# Side-chain changes at a nanobody interface with a Ydc2 domain protein

The surface considered here is a patch of helices, neighbouring loops and a little strand, with both charged and nonpolar side chains. It belongs to a bacterial protein annotated as a mitochondrial resolvase Ydc2 catalytic domain-containing protein.

Target sequence: MKILSFDVGIKNLAYCLIDDKDYTIEDWGILNISIDSVCDHCNKITGKQCDKVARVIDPDGFKLCSSHKSLKIYKNNKKKNIPKQKNPVLLIGKNMVSELDKKTNFLSVDCVLIENQPALKNPTMKTVQMLLYSYFLIHGVTNETSPLQNIEMINARNKLKVYKGPPIECSIKDKYKKTKFLGIEYCKIMIQENQIMKQEFINQFLQSKKQDDLSDAYLQGMYWLLK

Starting nanobody (VHH) sequence: QVQLQESGGGLVQAGGSLRLSCAASGRTDSIYSMGWFRQAPGKEREFVAAIRRGRGGTNYADSVKGRFTISRDNAKNTVYLQMNSLKPEDTAVYYCAANTNPLRLYNYDYWGQGTQVTVSS

Structure prediction before any mutation:
Amino acid sequence: MKILSFDVGIKNLAYCLIDDKDYTIEDWGILNISIDSVCDHCNKITGKQCDKVARVIDPDGFKLCSSHKSLKIYKNNKKKNIPKQKNPVLLIGKNMVSELDKKTNFLSVDCVLIENQPALKNPTMKTVQMLLYSYFLIHGVTNETSPLQNIEMINARNKLKVYKGPPIECSIKDKYKKTKFLGIEYCKIMIQENQIMKQEFINQFLQSKKQDDLSDAYLQGMYWLLK
Amino acid sequence: QVQLQESGGGLVQAGGSLRLSCAASGRTDSIYSMGWFRQAPGKEREFVAAIRRGRGGTNYADSVKGRFTISRDNAKNTVYLQMNSLKPEDTAVYYCAANTNPLRLYNYDYWGQGTQVTVSS
Repeated sequence: MKILSFDVGIKNLAYCLIDDKDYTIEDWGILNISIDSVCDHCNKITGKQCDKVARVIDPDGFKLCSSHKSLKIYKNNKKKNIPKQKNPVLLIGKNMVSELDKKTNFLSVDCVLIENQPALKNPTMKTVQMLLYSYFLIHGVTNETSPLQNIEMINARNKLKVYKGPPIECSIKDKYKKTKFLGIEYCKIMIQENQIMKQEFINQFLQSKKQDDLSDAYLQGMYWLLK
Repeated sequence: QVQLQESGGGLVQAGGSLRLSCAASGRTDSIYSMGWFRQAPGKEREFVAAIRRGRGGTNYADSVKGRFTISRDNAKNTVYLQMNSLKPEDTAVYYCAANTNPLRLYNYDYWGQGTQVTVSS
């Protein structure tokens, strides 16, 4: 059985595709569903585009972050603040569908796992989760060519209990930060313990700036499989 | 710190049946998989069957598929091997083993003392 575990955010979908025969990762990553605009400035020596959030747009259509909007090459034209999106759910949904359509292997899994959020506490997050649910309902469960039979909204509160190794010392007092630190450390240990885990996924995790998102997706999937 | 104790071995005629038991004690909450291995005299120890915790299911060696059934009683922390249609080539010492790390599937950390199964023709 192959499972696909999602940690859902408004800007990112973290996912981990796990094979339950050997608990190896077959695909692991983050899909960017953010509706933020990106700064259009390119470094004139390296050619690299700025990766910061754009805050203004100039009359010629260039989107610029706070640092680059002041450069003389962008003229003293009147700049406008980039307006807040009026229909963010539609745009997030369009970005989500676009990213998921690139991942054809996602429709070859047997089960999709999505963390359940209470609607009253975070209604935007719940909406994003149900958009993800609907994608797999339409293209997977109701599609005879897909083996996908089940989409589960799961409670992931206990995902750290999947770790059965030695205790890890942690002096962090803030509960949220402590949970994120332990999740990253548990994931790091567990992926390296698996003798047949592809080295590319171990390297990807160790080098990632999004280890908390990646570890949450992995630990959620592993907890569901091993409980 | 897991201890495994096999029972149920003995002498049986070809075509007969036996049920092996393996009781686990100690830190049984750390066990992810329990299995049976066997070793005939002068041969290497070979895998027979395993049962995994949770959704992992069962696995059998090809030589025993359809004849042997592994099962688990979680309340008793006991694994059973029902051996049917026994053949003289099933004669061996049968070992219970436990895996405490599902991420090292082929690495069994704890072993029982073994129980003799003898199948006469």

All structures and effects on binding described here are computational predictions, and none comes from an experiment. Numbering is sequential along each chain and follows no antibody scheme. Residues belong to the nanobody unless assigned to the target. Each mutant is made from, and compared with, the best design so far, called the parent.

## CDR3 positions 105 and 106

With L105S, in CDR3, the modelled interface improves. The starting nanobody cannot be placed reliably on the target, whereas the mutant settles with S105 just grazing target K21 and D22. A small polar side chain may suit this charged loop better than leucine does. The mutant becomes the parent.

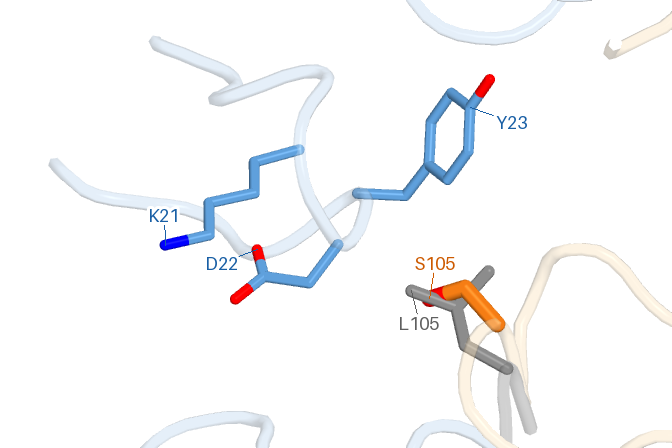
L105S, with the old side chain in gray, the new one in orange and target K21, D22 and Y23 in blue. Dashes in these pictures mark polar contacts in a single prediction; a bond that most other predictions lack is treated as absent in the text.

Y106R, at the next position, also improves the modelled interface. Tyrosine lies against target D22 and I196; arginine retains the contact with I196 and forms a salt bridge to D22, which also gains a hydrogen bond from nanobody S105. These gains appear to outweigh the nearby positive charge of target K21. The change is carried forward.

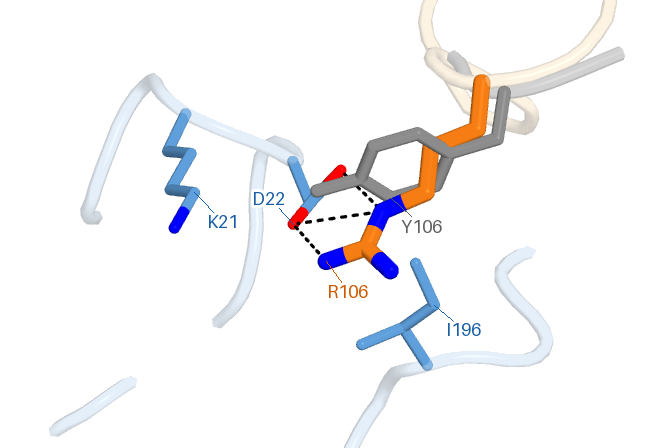
Y106R with target K21, D22 and I196.

## CDR2 arginines and the surrounding loops

R53V, in CDR2, makes the modelled interface deteriorate. R53 only brushes target L226, and valine has no persistent contact. Elsewhere, R106 is no longer close to target K21 or packed against target I196, so the cost may be indirect. The parent is retained.

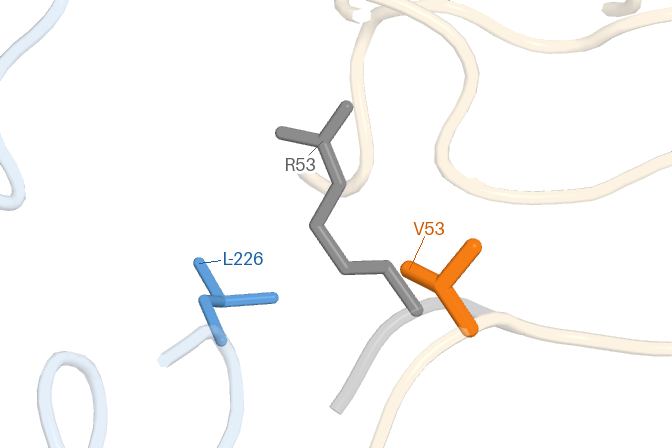
R53V with target L226.

With R55L, further along CDR2, the modelled interface deteriorates sharply. R55 rests against target W224 and hydrogen-bonds to its backbone, while the mutant has no dependable placement. Leucine offers nonpolar surface but no side-chain hydrogen bond donor, which may account for the loss.

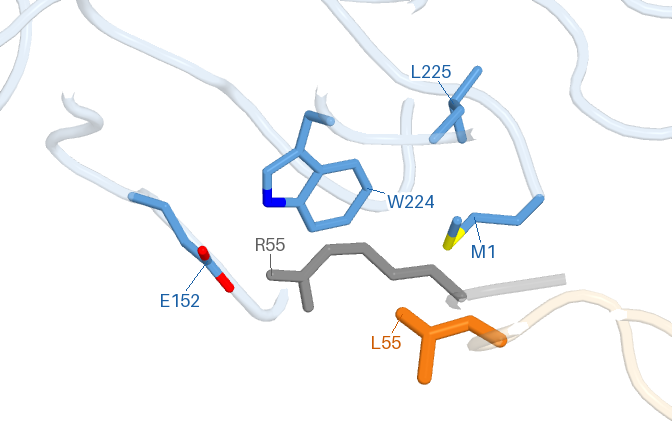
R55L with target M1, E152, W224 and L225.

N107R, in CDR3, leaves the modelled interface essentially unchanged. Neither asparagine nor arginine engages the target consistently, so the added charge seems to find no partner. The change is not kept.

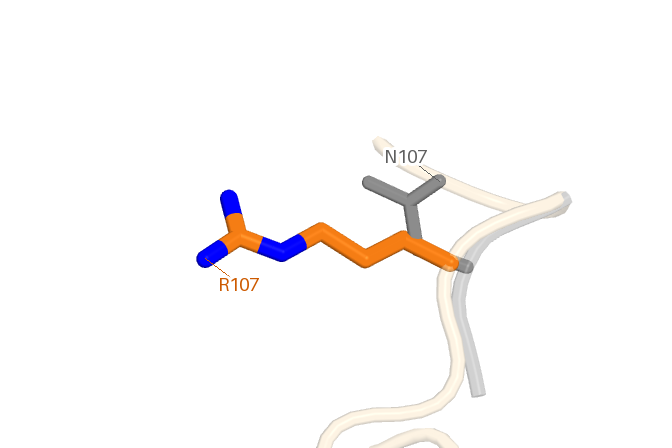
N107R, with no target residue near enough to be drawn.

The CDR3 change R104G causes a large deterioration of the modelled interface. R104 forms a salt bridge with target E193, and with glycine no clear binding mode emerges. Loss of the charge pair is a likely cause, although added loop flexibility could contribute.

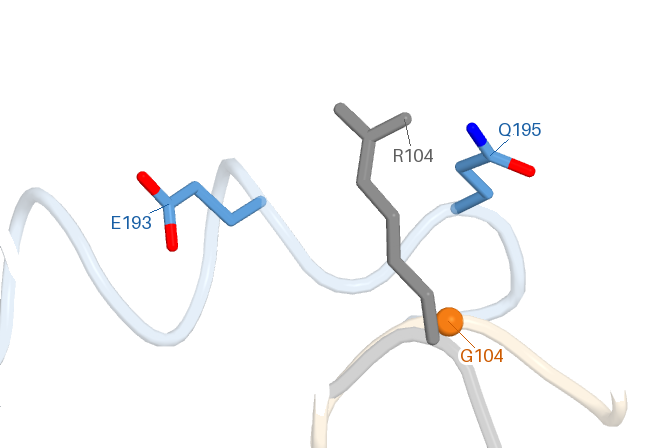
R104G with target E193 and Q195.

For R52K/R53Y/S105R, spanning CDR2 and CDR3, the modelled interface deteriorates markedly. In the parent, R52 hydrogen-bonds to the backbone of target D20 and K21, R53 grazes target L226, and S105 hydrogen-bonds to target D22. The mutant's position is uncertain. Lysine may be unable to span two backbone groups as arginine does, but no single change can be blamed.

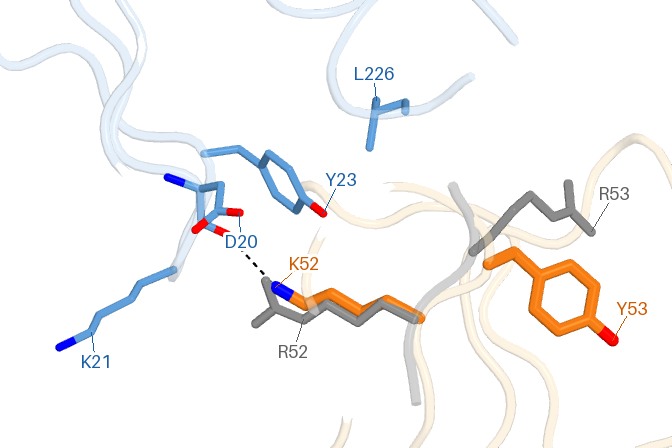
R52K/R53Y with target D20, K21, Y23 and L226.

When CDR3 carries L103P, the modelled interface deteriorates severely. Leucine nestles against target M190 and E193, both helical residues, and the proline mutant does not dock convincingly. Proline has less reach and restricts the backbone, and either property could disturb this fit.

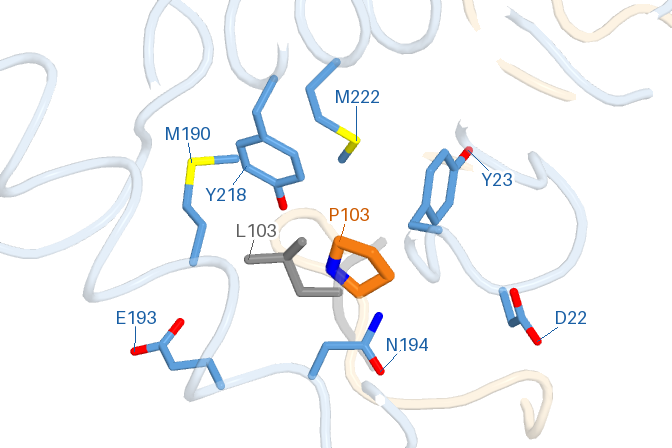
L103P with target residues including M190, E193, Y218 and M222.

R52Y/R53K/S105P likewise brings a steep deterioration of the modelled interface. No reliable pose remains to compare with the parent's. Proline lacks the hydroxyl that S105 offers target D22, and tyrosine is unlikely to reproduce both bonds from R52 to the target backbone. Lysine preserves the charge at position 53, but the three effects cannot be separated.

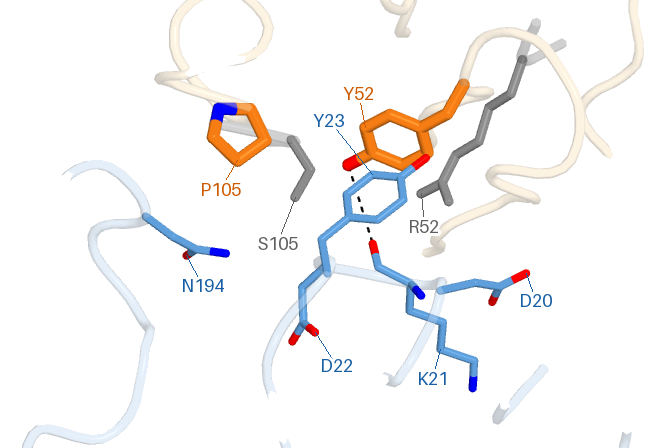
R52Y/S105P with target D20, K21, D22, Y23 and N194.

With R55Y in CDR2, the modelled interface deteriorates greatly. A tyrosine ring could in principle pack against target W224 as arginine does, yet the nanobody is left without a well-defined position. Its hydroxyl is probably a poor geometric substitute for the flexible donor that reaches the target backbone.

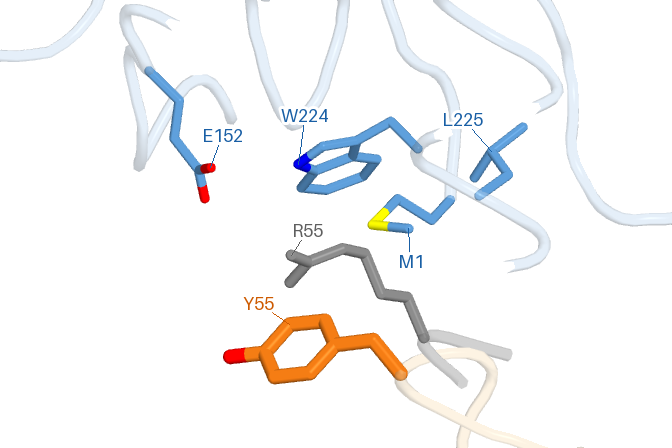
R55Y laid onto the parent's pose, with target M1, E152, W224 and L225.

Combining changes in CDR2 and CDR3 as R52S/R55Y/L103P makes the modelled interface deteriorate sharply, and the nanobody adopts a different pose. Y55 lies against target Y23, E193, M222 and L226 instead of W224. S52 merely skims target E193, without the backbone bonds of R52, and P103 meets target I189 instead of M190 and E193. The new packing apparently fails to compensate for the original contacts.

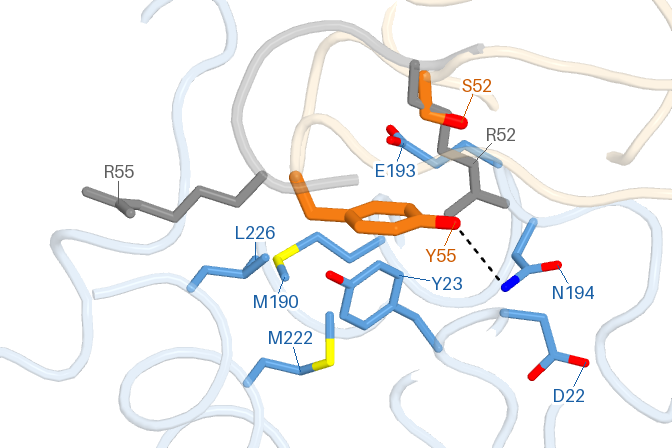
R52S/R55Y, with the parent laid onto the new pose, and target residues including Y23, E193, M222 and L226.

R55W, in CDR2, produces a severe deterioration of the modelled interface. The contacts of R55 with target W224 give way to an uncertain placement. Leucine, tyrosine and tryptophan all fare badly here, suggesting that bulk cannot replace the reach, charge and hydrogen-bonding geometry of arginine.

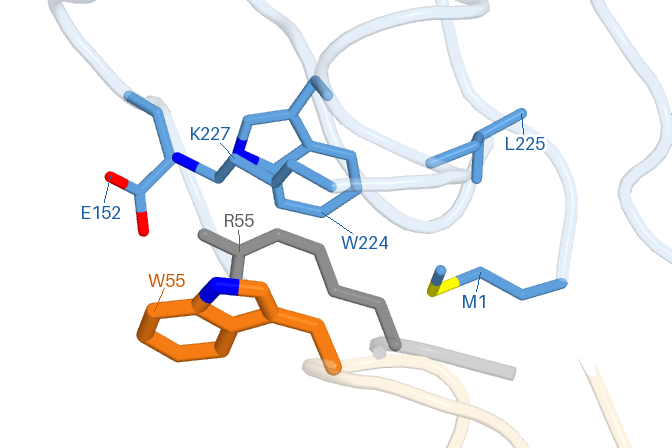
R55W with target M1, E152, W224, L225 and K227.

## CDR1 and the centre of CDR3

With Y32R/L103Q/S105V, in CDR1 and CDR3, the modelled interface deteriorates markedly. Y32 packs against target Y23 and L226 and hydrogen-bonds to the former, L103 covers target M190 and E193, and S105 bonds to target D22. The mutant, which cannot be positioned with confidence, makes two packing residues more polar and removes the serine hydroxyl. Any of these could be responsible.

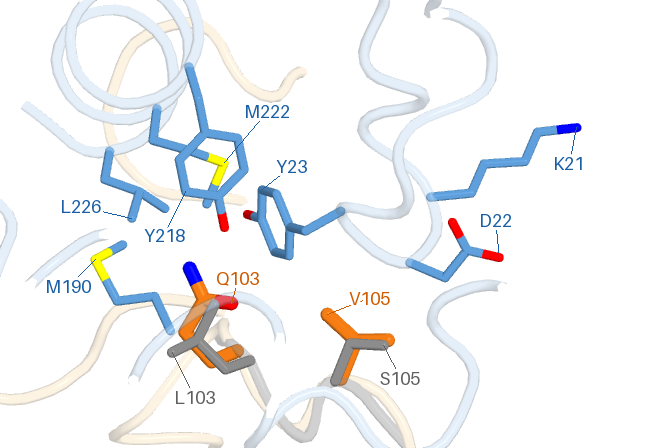
L103Q/S105V with target residues including D22, Y23, M190 and M222.

R104M, in CDR3, makes the modelled interface deteriorate greatly. Methionine keeps much of arginine's length but cannot form the salt bridge to target E193, and no settled pose is found. Together with R104G, this suggests that the charged tip is what matters.

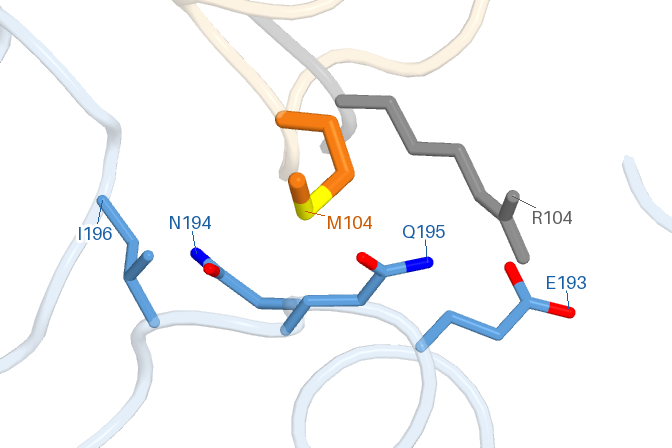
R104M with target E193, N194, Q195 and I196.

P102L, also in CDR3, leads to a large deterioration of the modelled interface. Proline sits against target Y23 and L226, whereas the leucine mutant has no trustworthy placement. Both side chains are nonpolar, so the contacts alone do not explain the result. The parent remains L105S/Y106R.

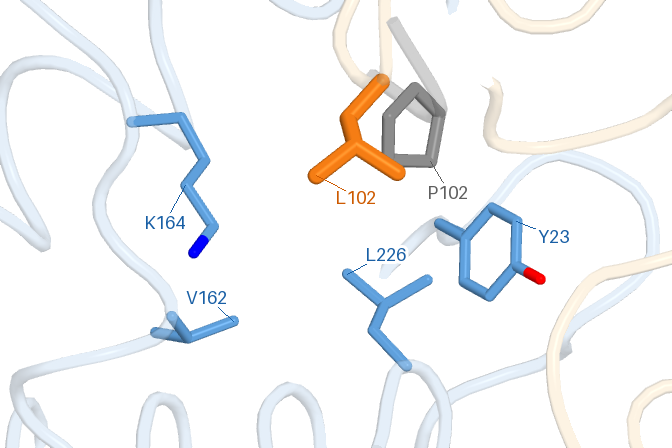
P102L laid onto the parent's pose, with target Y23, V162, K164 and L226.

With S33A/R53V/P102F, one change in each CDR, the modelled interface improves. F102 keeps proline's contacts with target Y23 and L226 and extends to target M190 and M222. Position 33 has no lasting contact before or after, and V53 lightly touches target L225 as well as L226. Elsewhere, R52 gains a salt bridge to target D20, while Y32 loses its hydrogen bond to target Y23 and its packing on Y23 and L226.

A broad aromatic ring plausibly fills this hydrophobic patch better than proline or leucine. However, P102F is not tested alone, so the gain belongs to the combination, which includes a change, R53V, that is unfavorable by itself. All three changes enter the parent.

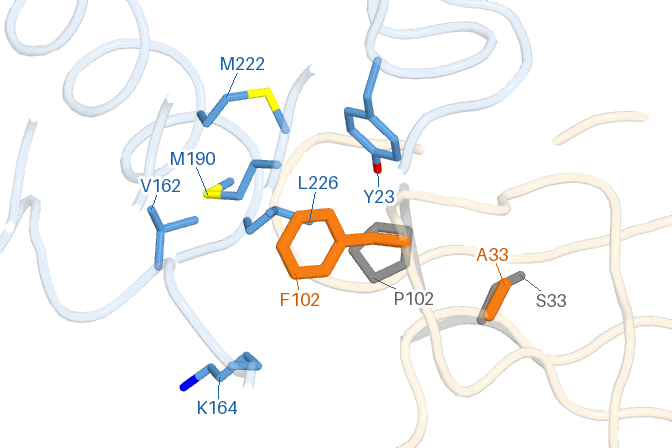
S33A/P102F with target Y23, V162, K164, M190, M222 and L226.

N101D, in CDR3, causes the modelled interface to deteriorate sharply. N101 hydrogen-bonds to target E193, and the aspartate mutant lacks a credible binding mode. Aspartate is similar in shape but replaces a donor with a negative charge, which probably repels the glutamate. The change is discarded.

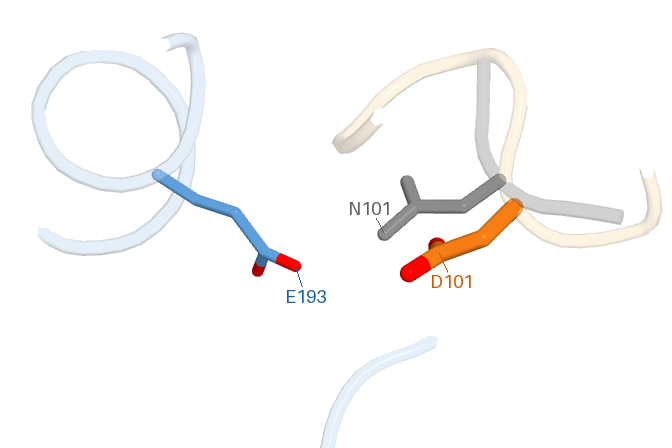
N101D laid onto the parent's pose, with target E193.

## The whole interface

The best design overall is S33A/R53V/P102F/L105S/Y106R. Its modelled interface improves greatly on that of the starting nanobody and is predicted with moderate confidence.

Final sequence: QVQLQESGGGLVQAGGSLRLSCAASGRTDSIYAMGWFRQAPGKEREFVAAIRVGRGGTNYADSVKGRFTISRDNAKNTVYLQMNSLKPEDTAVYYCAANTNFLRSRNYDYWGQGTQVTVSS

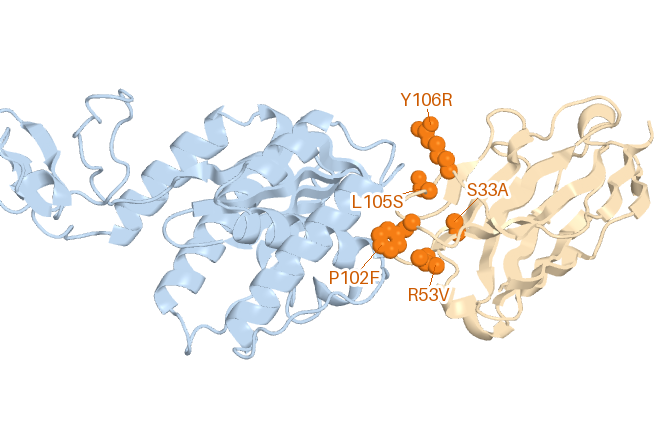
The final complex, with the target in pale blue, the nanobody in pale orange and side chains that differ from the start as orange spheres.

The predictions favor a CDR3 with a nonpolar centre flanked by partners for the target's acidic residues. An aromatic ring at 102, in the company of A33 and V53, and leucine at 103 together cover target Y23, M190, M222 and L226. A neutral hydrogen bond donor at 101 and arginine at 104 engage target E193. A small hydroxyl-bearing residue at 105 and arginine at 106 engage target D22, with the arginine also resting on target I196.

In CDR2, the predictions favor arginines that reach the target backbone: R52 at target D20 and K21, and R55 at target W224 beside L225. The case for R52 is less direct, since it is changed only in combinations. The changes to avoid, on these predictions, are a negative charge at 101, leucine alone at 102, proline at 103, loss of the positive charge at 104, valine alone at 53, and aliphatic or aromatic replacements for R55.